# Substitutions in an antibody Fv against a DNA methyltransferase

The target is methylated-DNA--[protein]-cysteine S-methyltransferase from Alcaligenaceae.

Target sequence: MAIFLRTRDELAEYFDGTRQMFSVPLLLEGSAFQKKVWRALLDIPYGEYVSYGDIAVAVGMQRKHARPVGTAVGQNPITIIVPCHRVLAGSGRLNGYTGGLDRKLALLQREGFDLH

Starting Fv, with each chain numbered sequentially: VH: QVQLQQSDAELVKPGASVKISCKASGYNDTSYRYHWAKQKPEQGLEWIGYILMKYGTIKYNEKFKGKATLTADKSSSTAYMQLNSLTSEDSAVYFCKRGYFSHWGQGTTLTVSS VL: DIQMTQSPASLSVSVGETVTITCRASENIHRQLAWYQQKQGKSPQLLVYAASRLADGVPSRFSGSGSGTQYSLKINSLQSEDFGSYYCQHHDIETWTFGGGTRLEIK

Co-folded model of the target and the binder:
């Protein structure tokens, strides 16, 4: 109960612009590789972005082997709090995510980016 | 709010090299891009490039490849820019900036004098 | 490479006047445009980001507008502290490009 209320309150603060970092504890369930990727996402600050290749490096892979990273990023179970929206293609384009593109753009715009 | 402290002004001779520092004292500093810009007297700003310390990512403006070398010391949250083969055209104020929303550093004046 | 053309290069105006500075991009920059104020001997200070969003602490007499290739900074009811240089900046995800600047002089 307390964690649910805390999470609701932190999300409300994020959307009203007063919170840039989440403090709620997270239980991330998935493969060892998925969890490694999702934990690397948590290091991306509000107002910054990284490439899929950057995340590949963070999890001990070569930059050119970013495709499995992209798959795991898309399987993120806790969007917003685990900031998968802050990962972009090397060109800075949002394409490649059919179901999440509008939400990804809206979150980036809230964080100060006006991308298309 | 992050503070960016740049190294002191430099007076150097043509042909020398110089290394300018930008020390951050904020939170999670190594996860941000550190951008560099050049401003000649009475002129505009030119973007030089960035370094993203945590992932080792560096991007240069093509105009500055070979002139500038960007490095960092993650343990001290310090970004560096080395300028090589200095000429009078390199005399300028150089600024660093952490990420999109932070303030710029105070600037480092470089004077290249024969 | 994207080129940013800023105009005018300079102007002299009186306190209380309204000033408009323009910035033209060589291609659509999708409102990824910032405006900075720089006073002599100081570092640039952010005024506007994302073409029209006012940075924290910036007076409401400043406003940004535009889309596509054409952008403007407007200063209503100019104050004596507003003199200095103004720069537009394209903030692409990977690269930055600055306009040539506008020197605003107060009579």
């Amino acid at each position: 109960m307390a964690i649910f209320l805390r999470t609701r309150d932190e999300l409300a603060e994020y959307f009203d612009g007063t919170r840039q970092m989440f403090s709620v504890p997270l239980l991330l369930e998935g493969s060892a590789f998925q969890k490694k990727v999702w934990r690397a996402l948590l290091d991306i600050p509000y107002g910054e972005y990284v490439s899929y290749g950057d995340i590949a490096v963070a999890v001990g892979m070569q930059r050119k082997h970013a495709r499995p990273v992209g798959t795991a990023v898309g399987q993120n179970p806790i969007t917003i709090i685990v900031p998968c929206h802050r990962v972009l293609a090397g060109s800075g384009r949002l394409n490649g995510y059919t179901g999440g593109l509008d939400r990804k753009l809206a979150l980036l715009q809230r964080e100060g980016f006006d991308l298309h | 709010q992050v503070q960016l402290q740049q190294s002191d002004a430099e007076l150097v001779k043509p042909g020398a090299s110089v290394k300018i520092s930008c020390k951050a004292s904020g939170y999670n500093d190594t996860s941000y891009r550190y951008h560099w810009a050049k401003q000649k007297p009475e002129q505009g700003l030119e973007w030089i490039g960035y370094i993203l310390m945590k992932y080792g990512t560096i991007k240069y403006n093509e105009k500055f490849k070979g002139k500038a070398t960007l490095t960092a010391d993650k343990s001290s949250s310090t970004a560096y820019m080395q300028l090589n083969s200095l000429t009078s055209e390199d005399s300028a104020v150089y600024f660093c900036k952490r990420g999109y929303f932070s303030h710029w550093g105070q600037g480092t004046t470089l004077t290249v004098s024969s | 490479d994207i080129q940013m053309t800023q105009s005018p290069a300079s102007l002299s105006v009186s306190v209380g006047e309204t000033v408009t500075i323009t910035c033209r991009a060589s291609e659509n920059i999708h409102r990824q445009l910032a405006w900075y104020q720089q006073k002599q001997g100081k570092s640039p200070q952010l005024l506007v980001y994302a073409a029209s969003r006012l940075a924290d602490g910036v007076p409401s007499r400043f406003s940004g507008s535009g889309s596509g290739t054409q952008y403007s900074l407007k200063i209503n009811s100019l104050q004596s502290e507003d003199f200095g240089s103004y720069y537009c900046q394209h903030h692409d995800i990977e690269t930055w490009t600055f306009g040539g600047g506008t020197r605003l002089e107060i009579k």

All structures are computer models, and their effects on binding are predicted by scoring, not measured.

## VH Y55D+F101W and VL R53Y

VH Y55 rests on target V50, D54 and A58, and its backbone hydrogen-bonds to R63. VH F101 grazes target G47, E111 and G112, while VL R53 bonds to the target's Q109 backbone. The substitutions are predicted to weaken binding greatly, so the starting Fv remains the current lead. No reliable pose emerges, perhaps partly because VH 55 loses its packing ring.

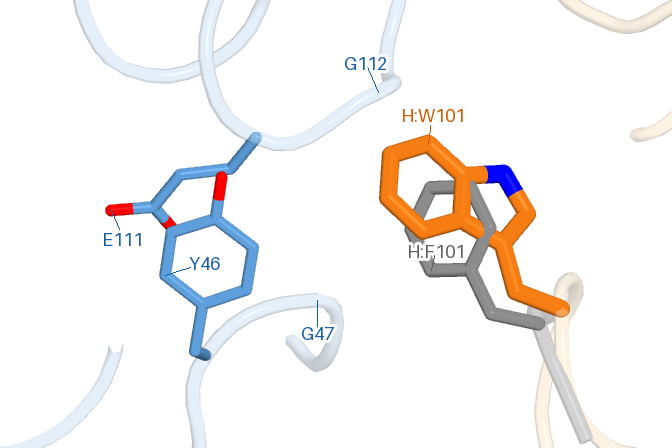
VH F101W is overlaid on the earlier pose near target Y46 and G112, with the old side chain gray, the new orange and target residues blue. These views use one predicted model apiece and draw its polar contacts as dashes; only those that persist from model to model count as bonds in the text.

## VH Y55P+F101L and VL I93R

The same two VH rings are replaced along with VL I93, which contacts target Y49, L88, G92 and L115 and bonds to Y49 through its backbone. This design is far inferior by the score and cannot be placed confidently. Proline may distort CDR-H2, and arginine may suit the largely nonpolar patch poorly.

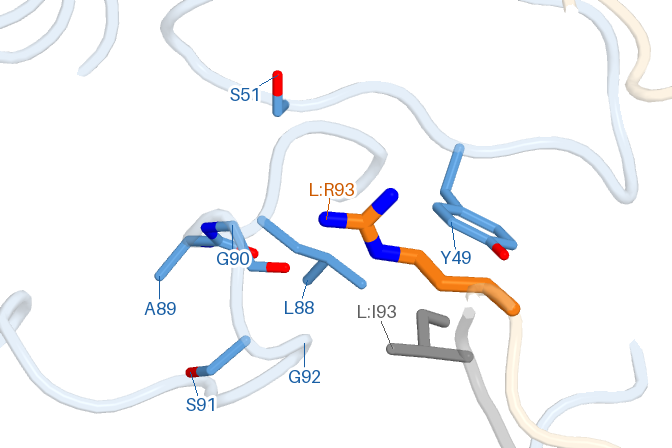
VL I93R is overlaid on the earlier pose beside target Y49, L88 and G92.

## VH S31L+F101E

VH S31 bonds to the target's D43 backbone and touches P45; VH F101 makes only glancing contact. The pair is expected to hurt severely. The pose is uncertain, but leucine lacks serine's bonding hydroxyl, and glutamate could bring like charge near target E111.

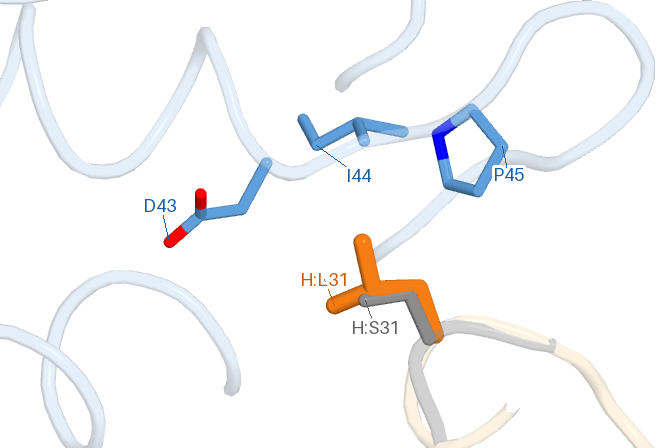
VH S31L is overlaid on the earlier pose near target D43 and P45.

## VH Y55I+Y100L

VH Y55 covers target V50, D54 and A58, whereas VH Y100 merely brushes target G47 and G112. Making both aliphatic is predicted to weaken binding sharply. No dependable pose results, suggesting that hydrophobicity alone cannot replace at least one of these rings.

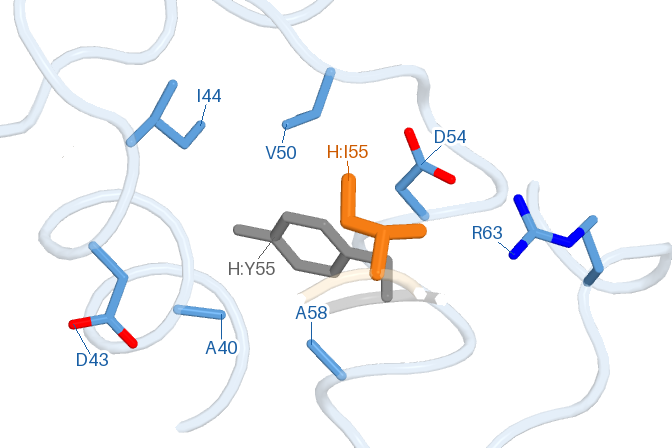
VH Y55I is overlaid on the earlier pose against target V50, D54 and A58.

## VH F101I and VL I93V

These substitutions shrink the lightly engaged VH F101 and the VL I93 that lies against target Y49. The score is essentially unchanged, and neither is retained. VH I101 reaches target Y46, and VH Y100 gains a bond to the target's E111 backbone. VL V93 keeps target Y49 and L115 but loses L88 and G92, so gains and losses may cancel.

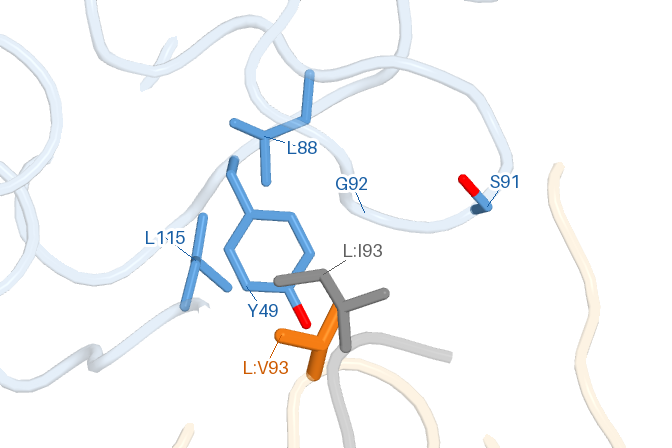
VL I93V is shown with target Y49, L88 and L115.

## VH R33L+K54G

VH R33 forms a salt bridge with target E48 and bonds to the Y49 backbone; VH K54 pairs with target D43. Replacing both is expected to hurt badly. The complex has no trustworthy pose, plausibly because two target acids lose their countercharges.

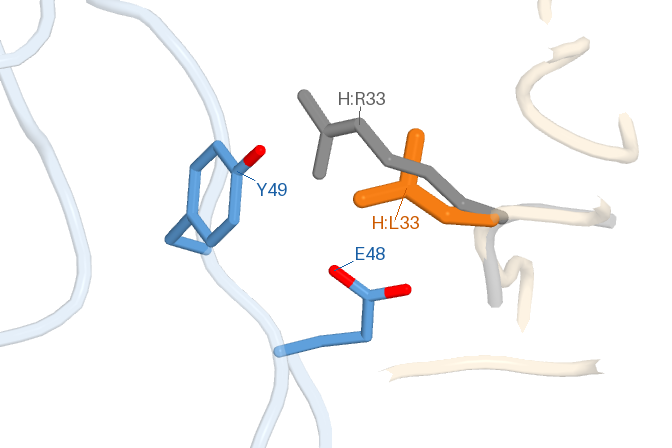
VH R33L is overlaid on the earlier pose beside target E48 and Y49.

## VH Y100H and VL R53Q

VH Y100 skims target G47 and G112, and VL R53 bonds to target Q109. Predicted binding stays about level, leaving the current lead in place. VH H100 grazes target G47, while VL Q53 finds no lasting partner. The lost hydrogen bond apparently contributes little.

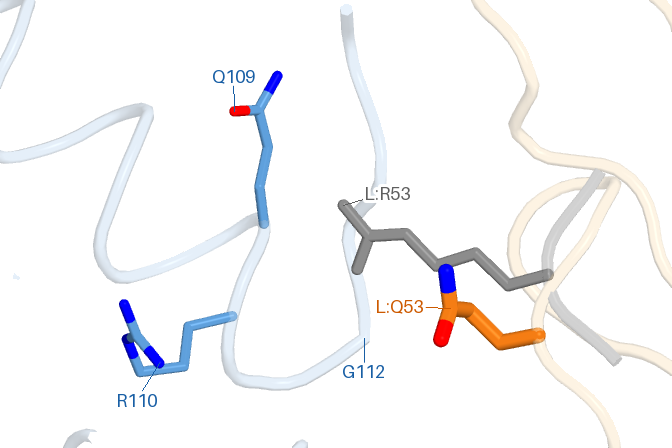
VL R53Q is shown near target Q109 and R110.

## VH Y32F+Y55R

VH Y32 lies against target P45 and E48, and VH Y55 against target V50, D54 and A58. By the score, the design is far inferior. Its pose is unresolved; exchanging a ring for a flexible cation seems more disruptive than removing a hydroxyl, though neither substitution is tested alone.

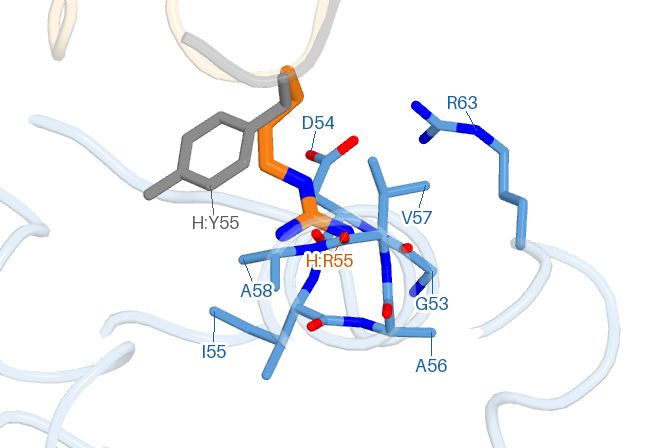
VH Y55R is overlaid on the earlier pose near target D54, A58 and R63.

## VH Y32G+Y55F+F101M

Here VH Y32 gives up the ring on target P45, VH Y55 beside target D54 loses its hydroxyl, and the loosely contacting VH F101 becomes methionine. The combination is predicted to weaken binding. The Fv adopts a different pose, with VH F55 on target A40, D43, I44, I55 and A58. VH G32 scarcely reaches target E48 and VH M101 holds nothing consistently, so lost packing may underlie the shift.

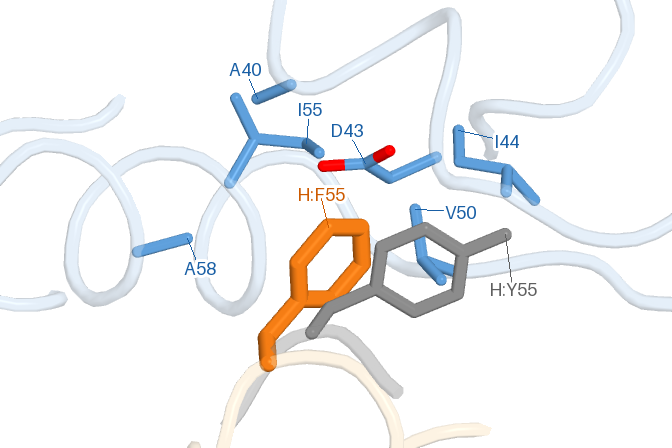
VH Y55F is shown near target A40, I44 and I55, with the old binder overlaid on the new pose.

## VH S31Y and VL I93A

VH S31 hydrogen-bonds to target D43, and VL I93 spans target Y49, L88, G92 and L115. These substitutions are expected to hurt. VH Y31 touches target D43 and P45 without that bond, and the VH K54 salt bridge disappears. VL A93 no longer reaches target L88 or L115. Either site could account for the decline.

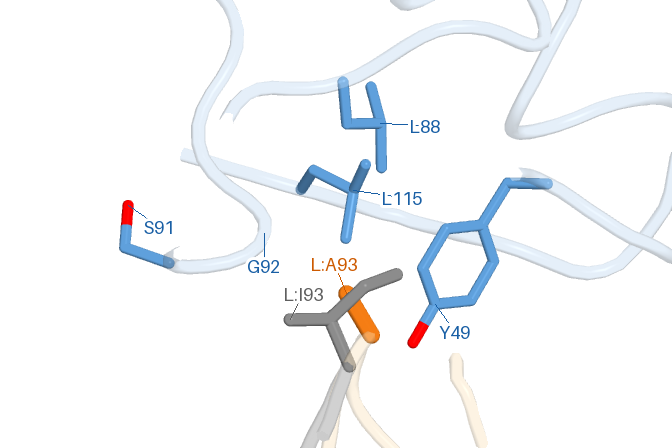
VL I93A is shown with target Y49, L88 and L115.

## VH S31D+Y55F+Y100G

VH S31 adjoins target D43, VH Y55 covers target V50, and VH Y100 brushes target G47. The resulting design is far inferior by the score, with no credible pose. Aspartate may repel target D43, and glycine may loosen CDR-H3.

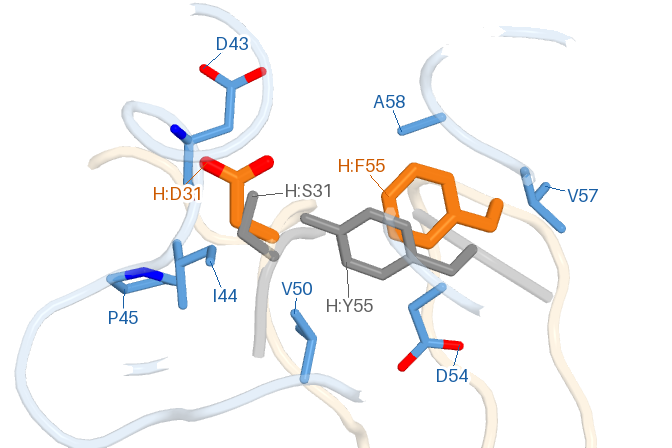
VH S31D+Y55F is shown near target D43, P45, V50 and D54.

## VH R33Y+K54Y

Tyrosines replace the VH residues that form salt bridges with target E48 and D43. This is predicted to weaken binding drastically, and the Fv cannot be positioned reliably. Tyrosine offers bulk and hydrogen bonding but no positive charge, which probably matters at one or both sites.

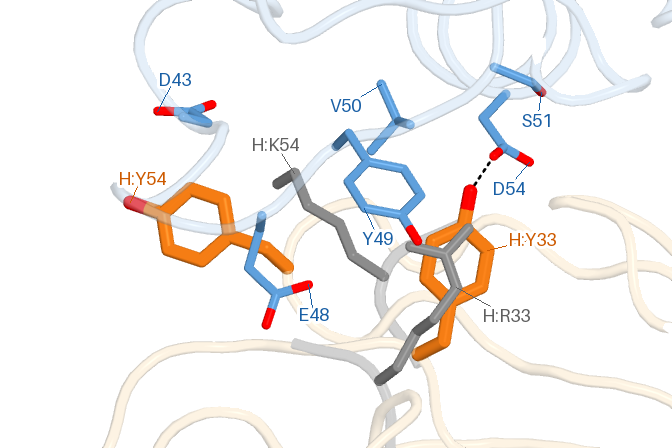
VH R33Y+K54Y is shown with target D43, E48 and Y49.

## VH K54R and VL H91Y

VH K54 pairs with target D43, and VL H91 leans on target F113. The design is far superior by the score and becomes the current lead, carrying both substitutions forward.

VH R54 preserves the salt bridge. VL Y91 keeps target F113 and adds a hydrogen bond to the G112 backbone, plausibly through its longer reach. VH Y100 and F101 now also pack against target F113, and VH Y100 meets target E48, although VL I93 loses target L88. The aromatic cluster may explain the gain, but neither substitution can be credited separately.

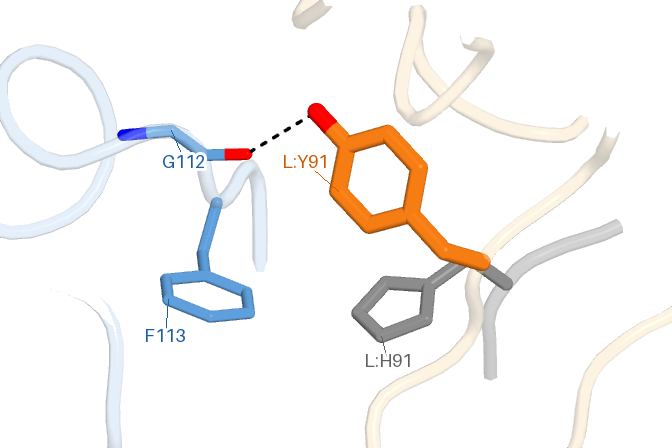
VL H91Y is shown beside target G112 and F113.

## VH Y100I and VL Y91H

VH Y100 now contacts target E48 and F113, while VL Y91 engages target G112 and F113. Replacing them is expected to hurt greatly. Neither new residue maintains contact, and VH F101 also loses target F113. The rings seem to support one another, and VH R54 does not make up for their loss.

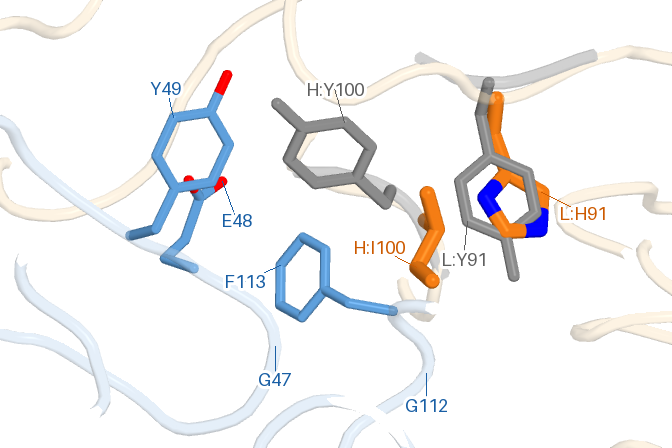
VH Y100I and VL Y91H are shown around target E48, G112 and F113.

## VH F101L and VL E94M

In the current lead, VH F101 packs against target G47, G112 and F113; VL E94 only grazes target Y49. This pair is predicted to weaken binding substantially. VH L101 moves to target Y46, and VL M94 meets target S91. Despite some new contacts nearby, VH Y100 loses target E48 and VL Y49 loses target G112. Disruption of the aromatic cluster is a likely cause.

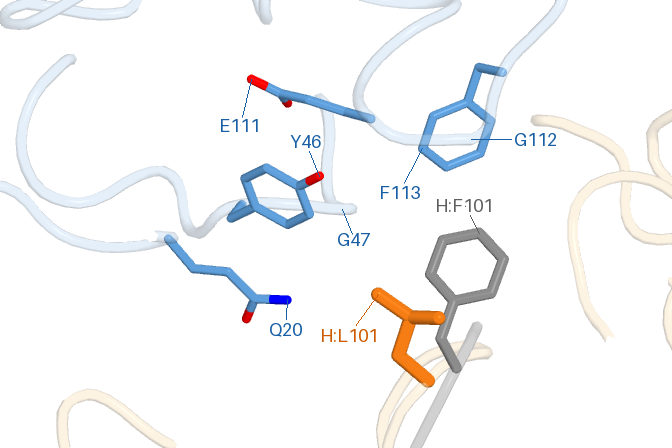
VH F101L is shown with target Y46, G47 and F113.

## VH Y100R and VL H30Y+I93L

VH Y100 touches target E48 and F113, VL H30 touches target D114 and H116, and VL I93 touches target Y49 and L115. The design is inferior by the score. VH R100 keeps target F113 and bonds to the G47 backbone, but VH F101 loses both, and VH T57 loses its bond to target R63. VL Y30 retains only target H116. These losses appear to outweigh the broader packing of VL L93.

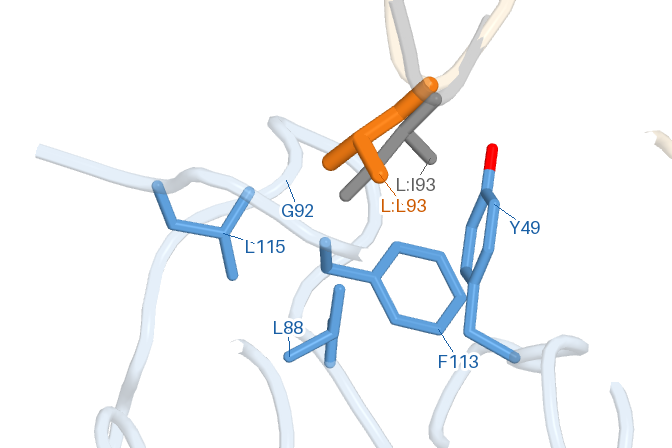
VL I93L is shown among target Y49, L88, F113 and L115.

## VL H30T+Q32N+I93L

VL H30 lies on target D114 and H116, while VL Q32 contacts target F113 and bonds to the D114 backbone. VL I93 sits against target Y49 and L115. Together the substitutions are predicted to strengthen binding, and all three enter the current lead.

VL T30 and N32 both bond to the target's D114 backbone. VL L93 keeps target Y49 and trades L115 for G92. The added hydrogen bond from threonine is a plausible contributor, though its effect is not isolated.

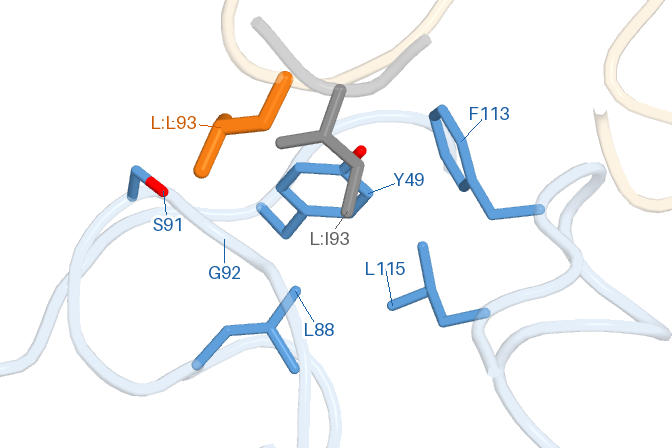
VL I93L is shown near target Y49, G92 and L115.

## VH Y27D+R33N+F101Y

VH Y27 rests on target M21, VH R33 pairs with target E48, and VH F101 covers target G47, G112 and F113. The substitutions are expected to hurt severely, and no convincing pose remains. Loss of the salt bridge fits the other VH R33 variants, although either ring substitution could contribute.

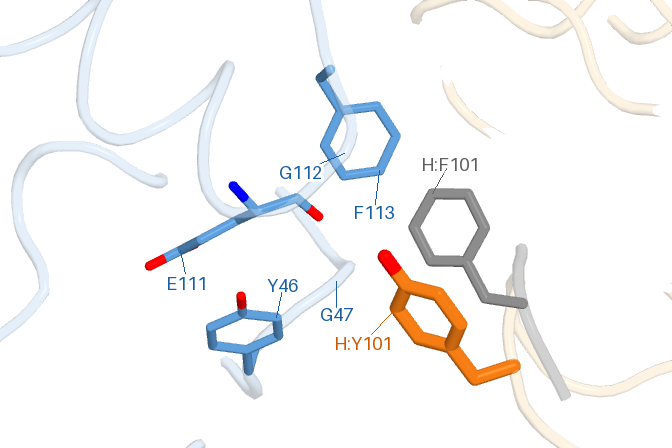
VH F101Y is overlaid on the earlier pose near target G47, G112 and F113.

## VH K54R and VL H30T+Q32N+H91Y+I93L

The best design overall combines these five substitutions. It is far superior to the starting Fv by the score, and its interface is modelled with confidence.

Final sequence: VH: QVQLQQSDAELVKPGASVKISCKASGYNDTSYRYHWAKQKPEQGLEWIGYILMRYGTIKYNEKFKGKATLTADKSSSTAYMQLNSLTSEDSAVYFCKRGYFSHWGQGTTLTVSS VL: DIQMTQSPASLSVSVGETVTITCRASENITRNLAWYQQKQGKSPQLLVYAASRLADGVPSRFSGSGSGTQYSLKINSLQSEDFGSYYCQHYDLETWTFGGGTRLEIK

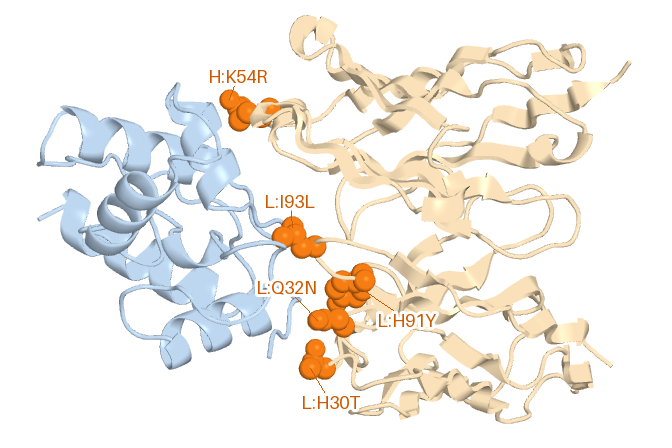
The final complex shows the target in pale blue, the binder in pale orange and the substituted side chains as orange spheres.

The predictions favor positive side chains at VH 33 and 54, facing target E48 and D43. Around these salt bridges, they favor a small hydrogen-bonding residue at VH 31 and tyrosines at VH 32 and 55. Target F113 is best served by an aromatic cluster of VH Y100, VH F101 and VL Y91. Short polar residues at VL 30 and 32 suit the target's D114 backbone, and a branched aliphatic residue at VL 93 suits target Y49.

The models argue against neutralizing the two positive residues, replacing VH Y55, placing bulk or negative charge at VH 31, or removing rings from the assembled cluster. Because every design combines substitutions, these preferences for individual positions remain inferences.